Side-chain replacements in a minibinder against Death on curing protein

The target is Death on curing protein (Doc), the toxin of a bacterial toxin-antitoxin pair. The site is a mostly helical surface, with hydrophobic side chains bordered by charged ones.

Target sequence: MKHLSKEQMMYLHSMAVKKTGGLDGIRDEGLLDSALNSPFQSFAGEELYPSIQAKAARLGFSIIKNHPFLDGNKRIGMLAMMVFLEINGIQLECSDEDIVDIGLGIASGKYEDDYIIDWIISCSNNS

Starting 64-residue binder: SLLERAEKFLAEVRADGEPPSPRDDFFVDALENFVEALKIIGGNPDLAELFAIAFRIIKRQLNQ

The two are predicted to dock like this:
């Protein structure tokens, strides 16, 4: 299963925010590391997030909740989720409005892992 | 090449969309930044796959 490295994430983030007038850069590198590693956590030798969809949901959730960047955390959280799905063979078909709603719902606490997983499944195609 | 495809698509987006929207358009901004990144790092194979995938996502979202 392919993973997004911290360097890859930083390249994605700097692409996402430089033209928007927001602050780019890392607010807390430890929180970024935590978000990148959280999808692959195990307990008692079993993965907490075994599916590609569950890992993608956890990645996006963790970036948005951990707030590791100075700006653009919702945008990069959703972009990272979509890239992670795609590098692992899952094409997400969703509107821009869905992306905004999911990102806001994560940030406000309205949506958690199960909702995000179900949304990914409802919008997924294999490429 | 990916750079040639990305530059062509950016030109199409700029031409087809009439004047650029004054709205905050994340995927148009991402496409512009993406093209510039490819000019700088186009020879790095570790990033080439990532960028091909990012381009595919950007293109999908802009074609909705």

All the structures and binding effects here are computed, so however plausible they look, none is a measurement. The binder meets the target mainly through its helices 2 and 3. Each mutant is made from, and compared with, the best binder so far, called the incumbent.

1. If p.Gln61Met is tested, it is predicted to come out far behind the starting design. In helix 3, binder Gln61 rests against target Met82 and Ile99 and hydrogen-bonds to the Cys94 backbone. Methionine lacks the amide for that bond, a plausible cause, but the mutant cannot be placed reliably on the target. The start remains the incumbent.

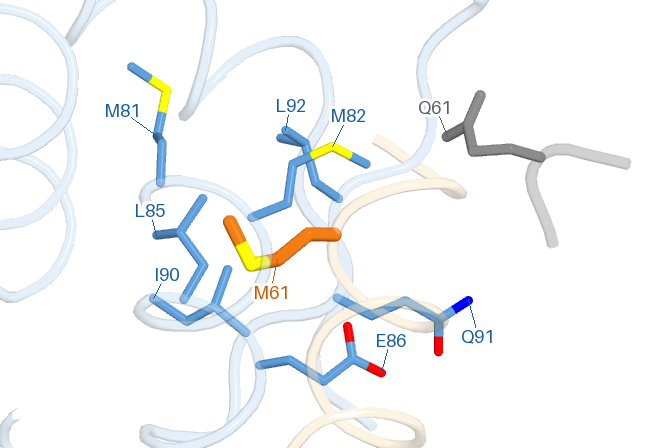
p.Gln61Met overlaid on the starting pose near target Met82 and Leu92, with the old side chain gray, the new one orange and target residues blue. In every panel, a dashed line is a polar contact in that particular model; the text counts only contacts that most of the models share.

2. Compared with the incumbent, p.Ala37Ile with p.Ile41Ala produces much tighter predicted binding. Neither helix 2 position had a stable contact before. Now Ile37 lies against target Tyr11, Ser14 and Met15, and Ala41 meets Tyr11. Moving bulk one helical turn probably fits this patch better, though neither replacement can be credited alone. Both are carried forward.

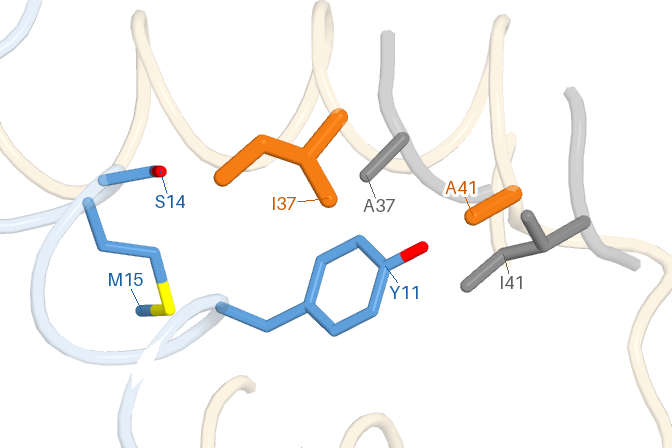
p.Ala37Ile and p.Ile41Ala beside target Tyr11, Ser14 and Met15.

3. Together, p.Arg23Gly, p.Asp24Arg and p.Leu50Val appear to improve modelled binding. In helix 2, positions 23 and 24 go from no lasting contact to grazing target Asp96, with Gly23 also brushing Val100. In helix 3, Val50 keeps leucine's contacts with target Gln8 and Leu12, while binder Asp46 gains a backbone hydrogen bond to Gln8. These small shifts single out no cause. All three replacements join the incumbent.

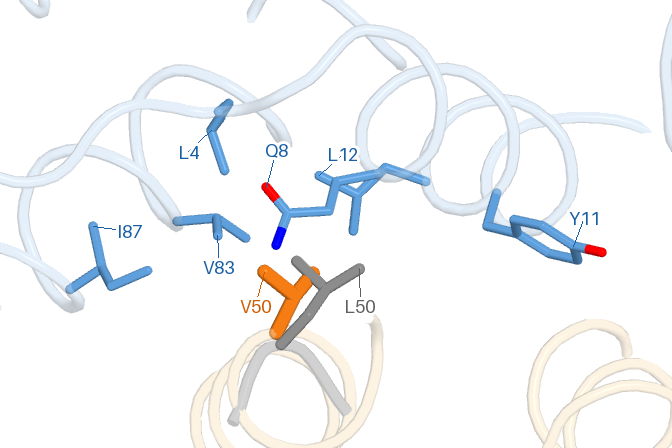
p.Leu50Val among target Gln8, Leu12 and Val83.

4. Note that p.Ile53Ala is expected to strengthen the complex. In helix 3, Ile53 touched target Val83, Glu86 and Ile87, whereas alanine reaches only Glu86. Its binder neighbours gain packing, however: Glu49 with target Lys2, Val50 with Val83, and Ile57 with Glu86. The smaller side chain may let the helix settle closer, and it is kept.

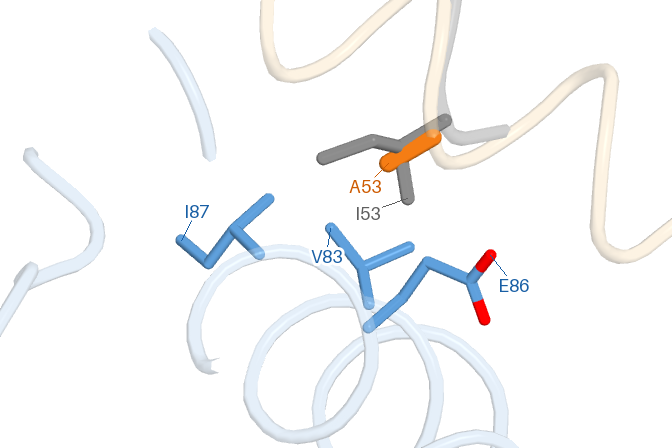
p.Ile53Ala facing target Val83, Glu86 and Ile87.

5. A mutant with p.Ile40Val, p.Ala41Asn and p.Ala52Glu should, by prediction, finish about level with the incumbent. Val40 loses isoleucine's contact with target Thr20, Asn41 adds a hydrogen bond to the existing contact with target Tyr11, and position 52 stays off the interface. Gain and loss may cancel, or both may be minor. The incumbent stays.

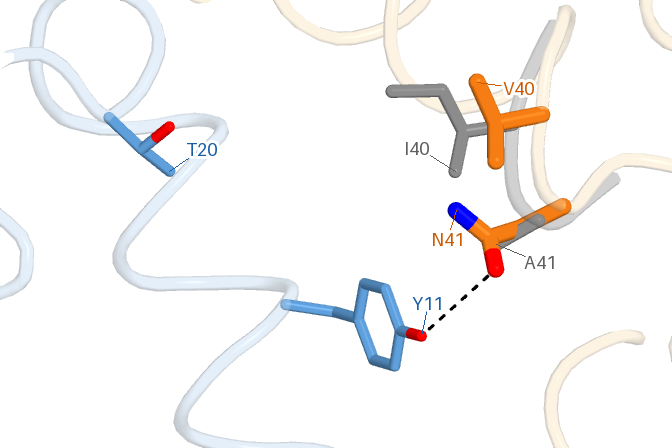
p.Ala41Asn and p.Ile40Val with target Tyr11 and Thr20.

6. Set against the incumbent, p.Asn33Arg, p.Ile40Arg and p.Ala54Met give far looser computed binding. Arg33 trades asparagine's hydrogen bond to the target Met15 backbone for bonds to the Val17 and Lys18 backbones, and Arg40 loses target Thr20. Where Ala54 met only target Met15, methionine also reaches Leu12 and Leu79. That bulk may wedge helix 3 outward, but its effect is not isolated. None is kept.

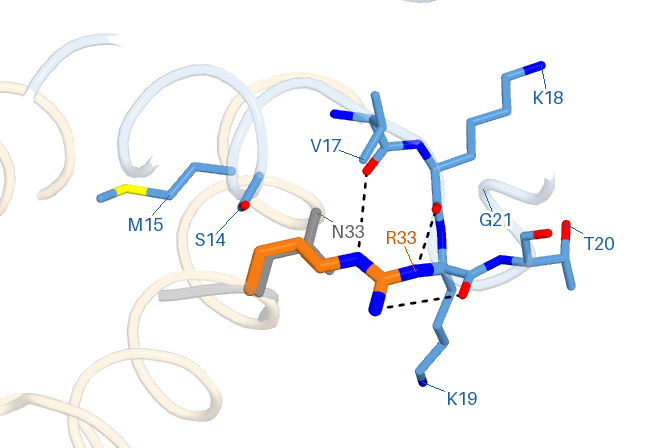
p.Asn33Arg near target Met15, Val17 and Lys18.

7. The combination of p.Ile40Val, p.Ala41Asp and p.Asp46Asn appears to have little effect on predicted binding. Val40 again loses target Thr20, and Asp41 adds a hydrogen bond to target Tyr11. Asn46 removes a negative charge near target Glu7 and keeps the backbone bond to Gln8. Easing that repulsion sounds useful, but no net gain follows, so the incumbent stands.

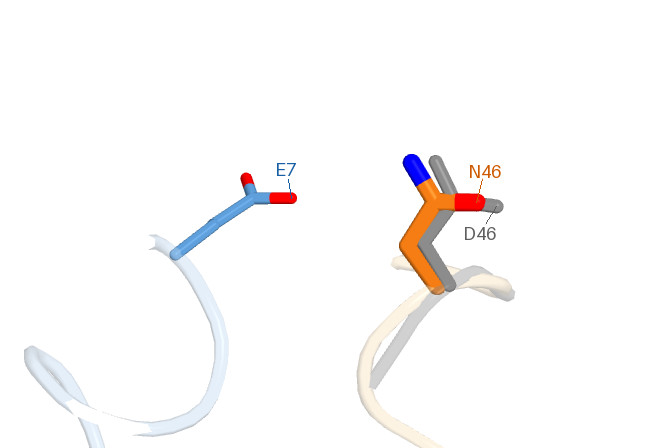
p.Asp46Asn beside target Glu7.

8. Note that p.Phe26Tyr, p.Asp46Gln and p.Ile58Asp are expected to weaken the complex greatly. In the incumbent, Phe26 leans on target Arg75, Asp46 sits by target Glu7 and Gln8, and Ile58 just brushes target Met15. The mutant has no dependable docked arrangement and is dropped. A charge at hydrophobic position 58 could disturb the binder's own packing, though the other replacements may contribute.

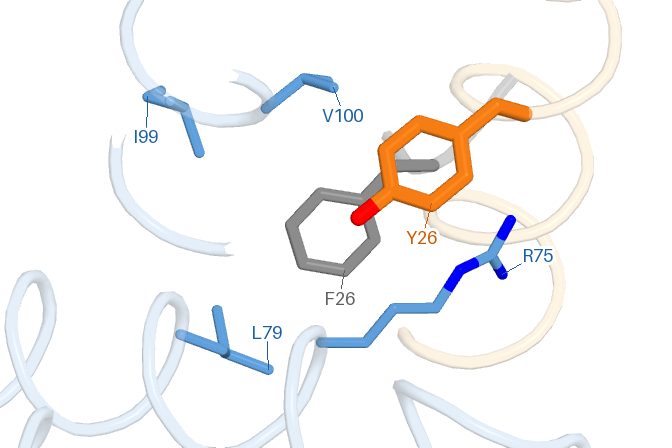
p.Phe26Tyr overlaid on the incumbent's pose near target Arg75, Leu79 and Ile99.

9. If p.Ile40Val is tested alone, it is expected to come out roughly even with the incumbent. Valine is one carbon smaller and gives up the contact with target Thr20, which suggests that this contact contributes little. Binder Ile40 stays.

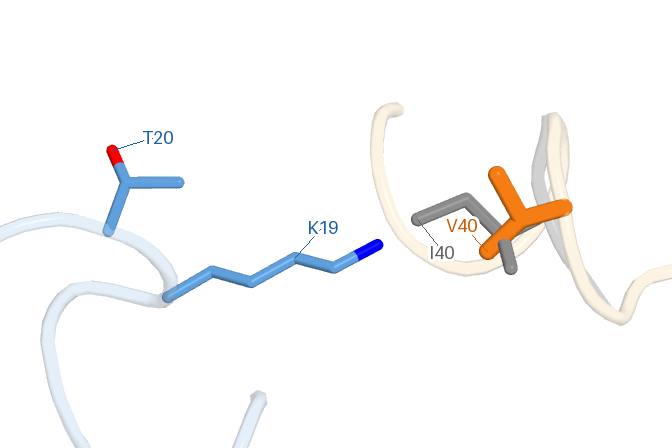
p.Ile40Val near target Lys19 and Thr20.

10. Relative to the incumbent, p.Ala53Leu produces much looser predicted binding. Binder Ala53 sits against target Glu86, but with leucine no trustworthy pose emerges. Since isoleucine also ranks below alanine here, the likely explanation is too little room for a large side chain. Alanine is retained.

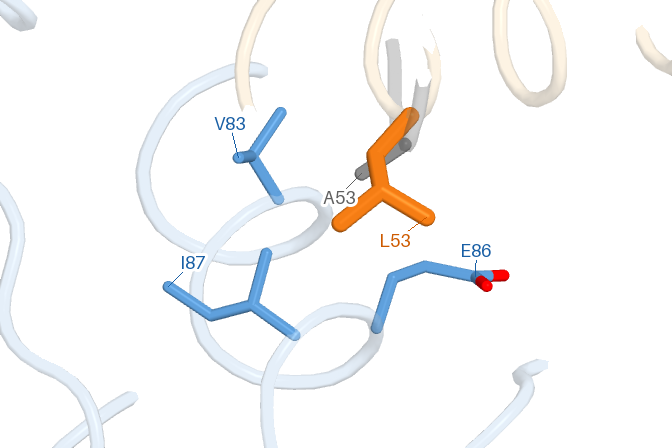
p.Ala53Leu with target Val83, Glu86 and Ile87.

11. Pairing p.Asp25Thr with p.Phe34Leu appears to leave modelled binding about the same. In helix 2, Thr25 loses aspartate's faint contact with target Arg75, while Leu34 covers target Met15 as phenylalanine did. An aliphatic side chain seems sufficient against this methionine. Neither replacement is adopted.

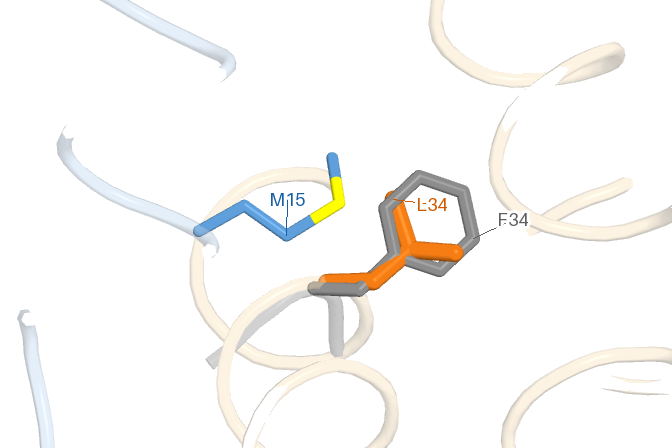
p.Phe34Leu against target Met15.

12. Note that p.Phe34Leu with p.Asp46Asn is expected to leave the complex essentially unchanged. Leu34 again holds the contact with target Met15, and Asn46 keeps the backbone bond to target Gln8 without a like charge beside Glu7. As in mutant 7, that repulsion seems to cost little. The incumbent is unchanged.

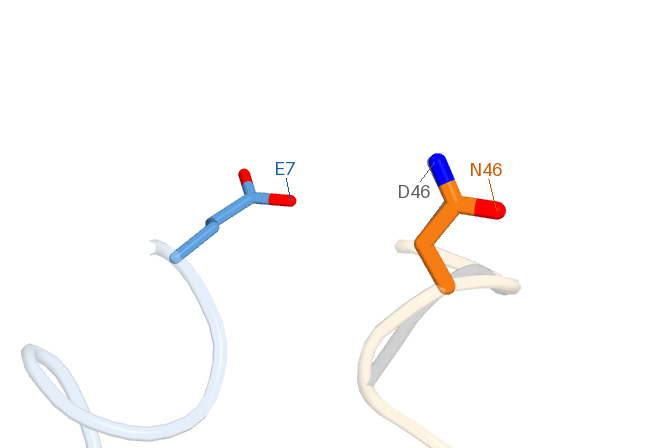
p.Asp46Asn next to target Glu7.

13. Tested together, p.Glu49Gly and p.Val50Leu are predicted to roughly tie with the incumbent. Glycine gives up glutamate's salt bridge to target Lys2 and its packing against Lys2 and Ile87. Leu50 keeps target Gln8 and Leu12 but loses Val83. The tie cautions against crediting valine alone for mutant 3. Neither replacement is carried forward.

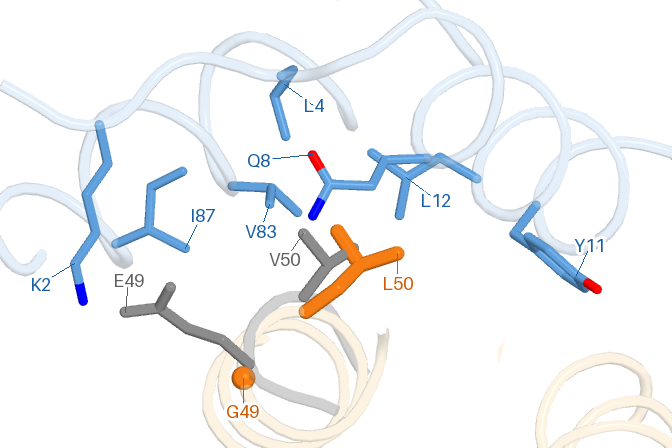
p.Val50Leu and p.Glu49Gly near target Lys2, Gln8, Leu12 and Ile87.

14. Compared with the incumbent, p.Glu49Asp produces about equivalent computed binding. The shorter acid still forms the salt bridge with target Lys2 but no longer packs against Lys2 or Ile87. Taken with the glycine mutant, this suggests a tolerant position. Binder Glu49 stays.

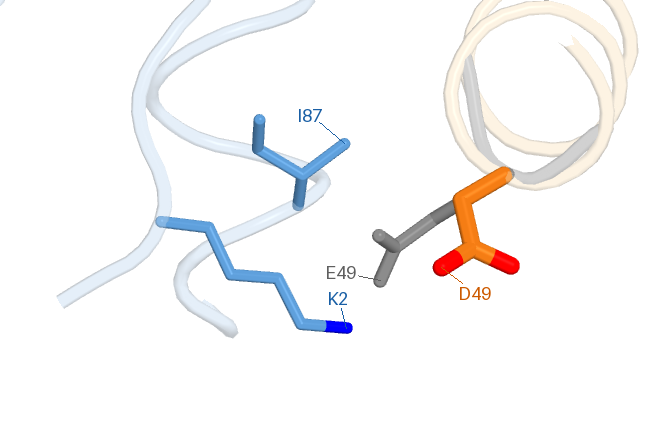
p.Glu49Asp with target Lys2 and Ile87.

15. The replacement p.Arg56Lys appears to make little difference to predicted binding. In helix 3, arginine lies along target Glu86 and forms a salt bridge with it, while lysine only just reaches it. Binder Arg60 also pairs with that glutamate, which may make this bridge dispensable. Arg56 is retained.

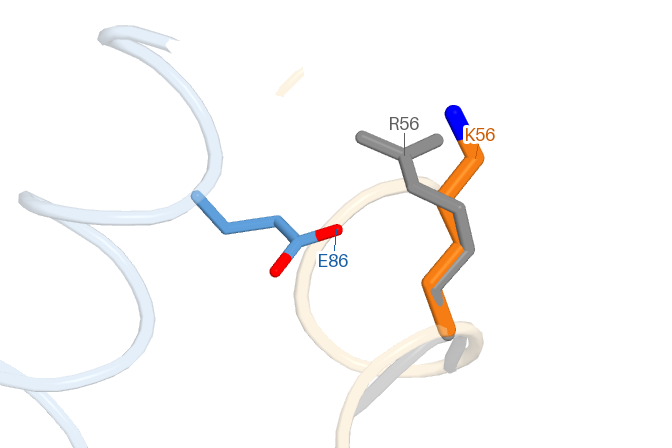
p.Arg56Lys beside target Glu86.

16. Note that p.Ile57Tyr with p.Arg60Leu is expected to weaken the complex severely. Binder Ile57 nestles against target Met82, Val83 and Glu86, while Arg60 bridges to target Glu86 and touches Gln91. The mutant's placement is too uncertain to read contacts from. Tyrosine may be too large and leucine cannot form a salt bridge, so either or both could be responsible. The pair is dropped.

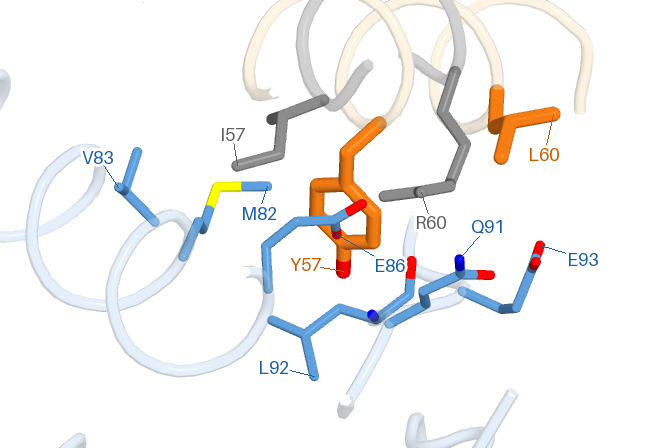
p.Ile57Tyr and p.Arg60Leu overlaid on the incumbent's pose near target Met82, Val83, Glu86 and Gln91.

17. If p.Asn33Ser, p.Asp46Asn and p.Leu47Val are tested, the prediction puts them behind the incumbent. Ser33 still touches target Met15 but loses the bond to its backbone and the contact with Lys18. Val47 keeps leucine's partners, target Glu7, Gln8 and Tyr11, and Asn46 keeps its backbone bond to Gln8. With Asn46 tolerated in other mutants, Ser33 is the likeliest cause, though Val47 may matter too. None is kept.

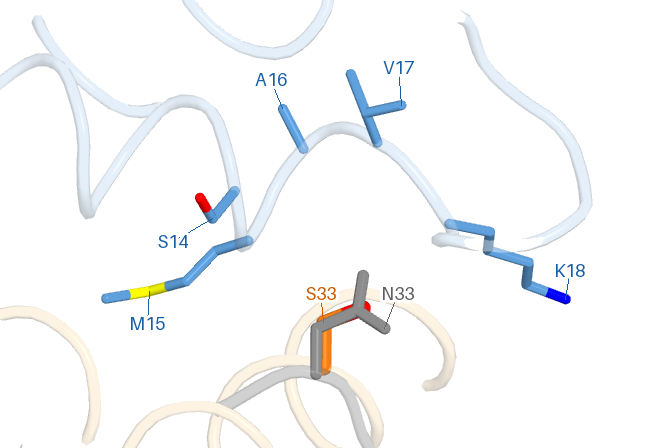
p.Asn33Ser near target Met15 and Lys18.

18. Against the incumbent, p.Phe26Ile with p.Ala30Leu gives similar predicted binding. Ile26 meets target Arg75 as phenylalanine did, and Leu30 presses on target Met15 and Ala16, where alanine only skimmed Met15. Meanwhile binder Ile37 loses target Tyr11 and Met15, and binder Phe27 loses target Met82, so the new packing may simply displace the old. The incumbent stays.

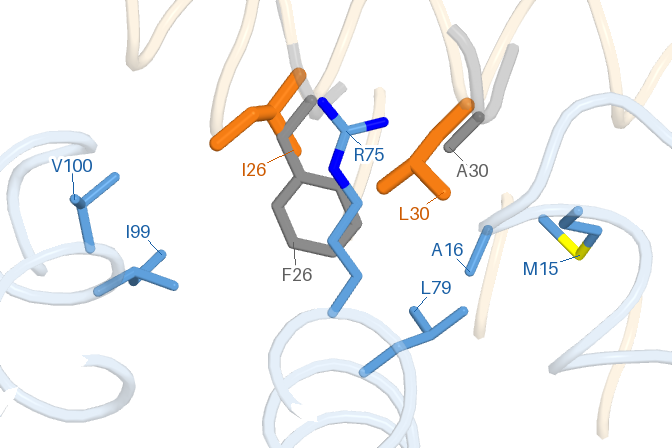
p.Phe26Ile and p.Ala30Leu with target Met15, Ala16 and Arg75.

The best design overall is mutant 4, predicted to bind far better than the start, with a confidently modelled interface. It carries p.Arg23Gly, p.Asp24Arg, p.Ala37Ile, p.Ile41Ala, p.Leu50Val and p.Ile53Ala.

Final sequence: SLLERAEKFLAEVRADGEPPSPGRDFFVDALENFVEILKIAGGNPDLAEVFAAAFRIIKRQLNQ

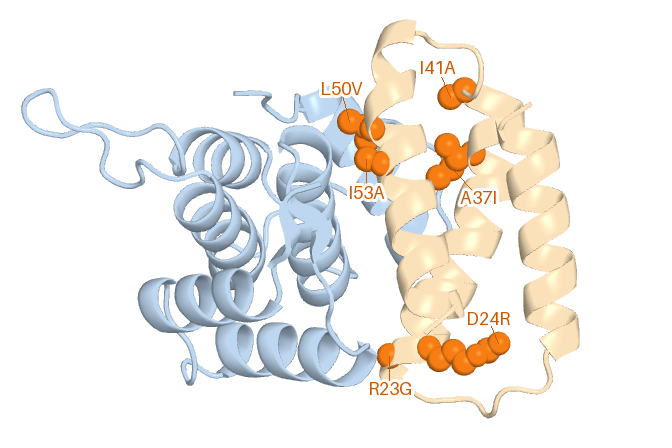
The whole final complex, with the target pale blue, the binder pale orange and side chains that differ from the start as orange spheres.

On binder helix 2, the predictions favour hydrophobic cover for target Tyr11 and Met15: isoleucine at 37 paired with a smaller residue at 41, and phenylalanine or leucine at 34. They also favour designs that keep Asn33, which bonds to the target Met15 backbone. Binder Phe27 covers target Met82 and Ile99, though no alternative is tested.

On helix 3, they favour alanine at 53 and glutamine at 61, whose amide can reach the target Cys94 backbone. Combined replacements suggest, less firmly, keeping binder position 54 small, 57 and 58 aliphatic, and 60 positively charged opposite target Glu86. Binder positions 40, 46, 49 and 56 seem to tolerate conservative changes. The things to avoid are bulk at 53, loss of the amide at 61 and, probably, larger side chains at 54 or 57 or a charge at 58.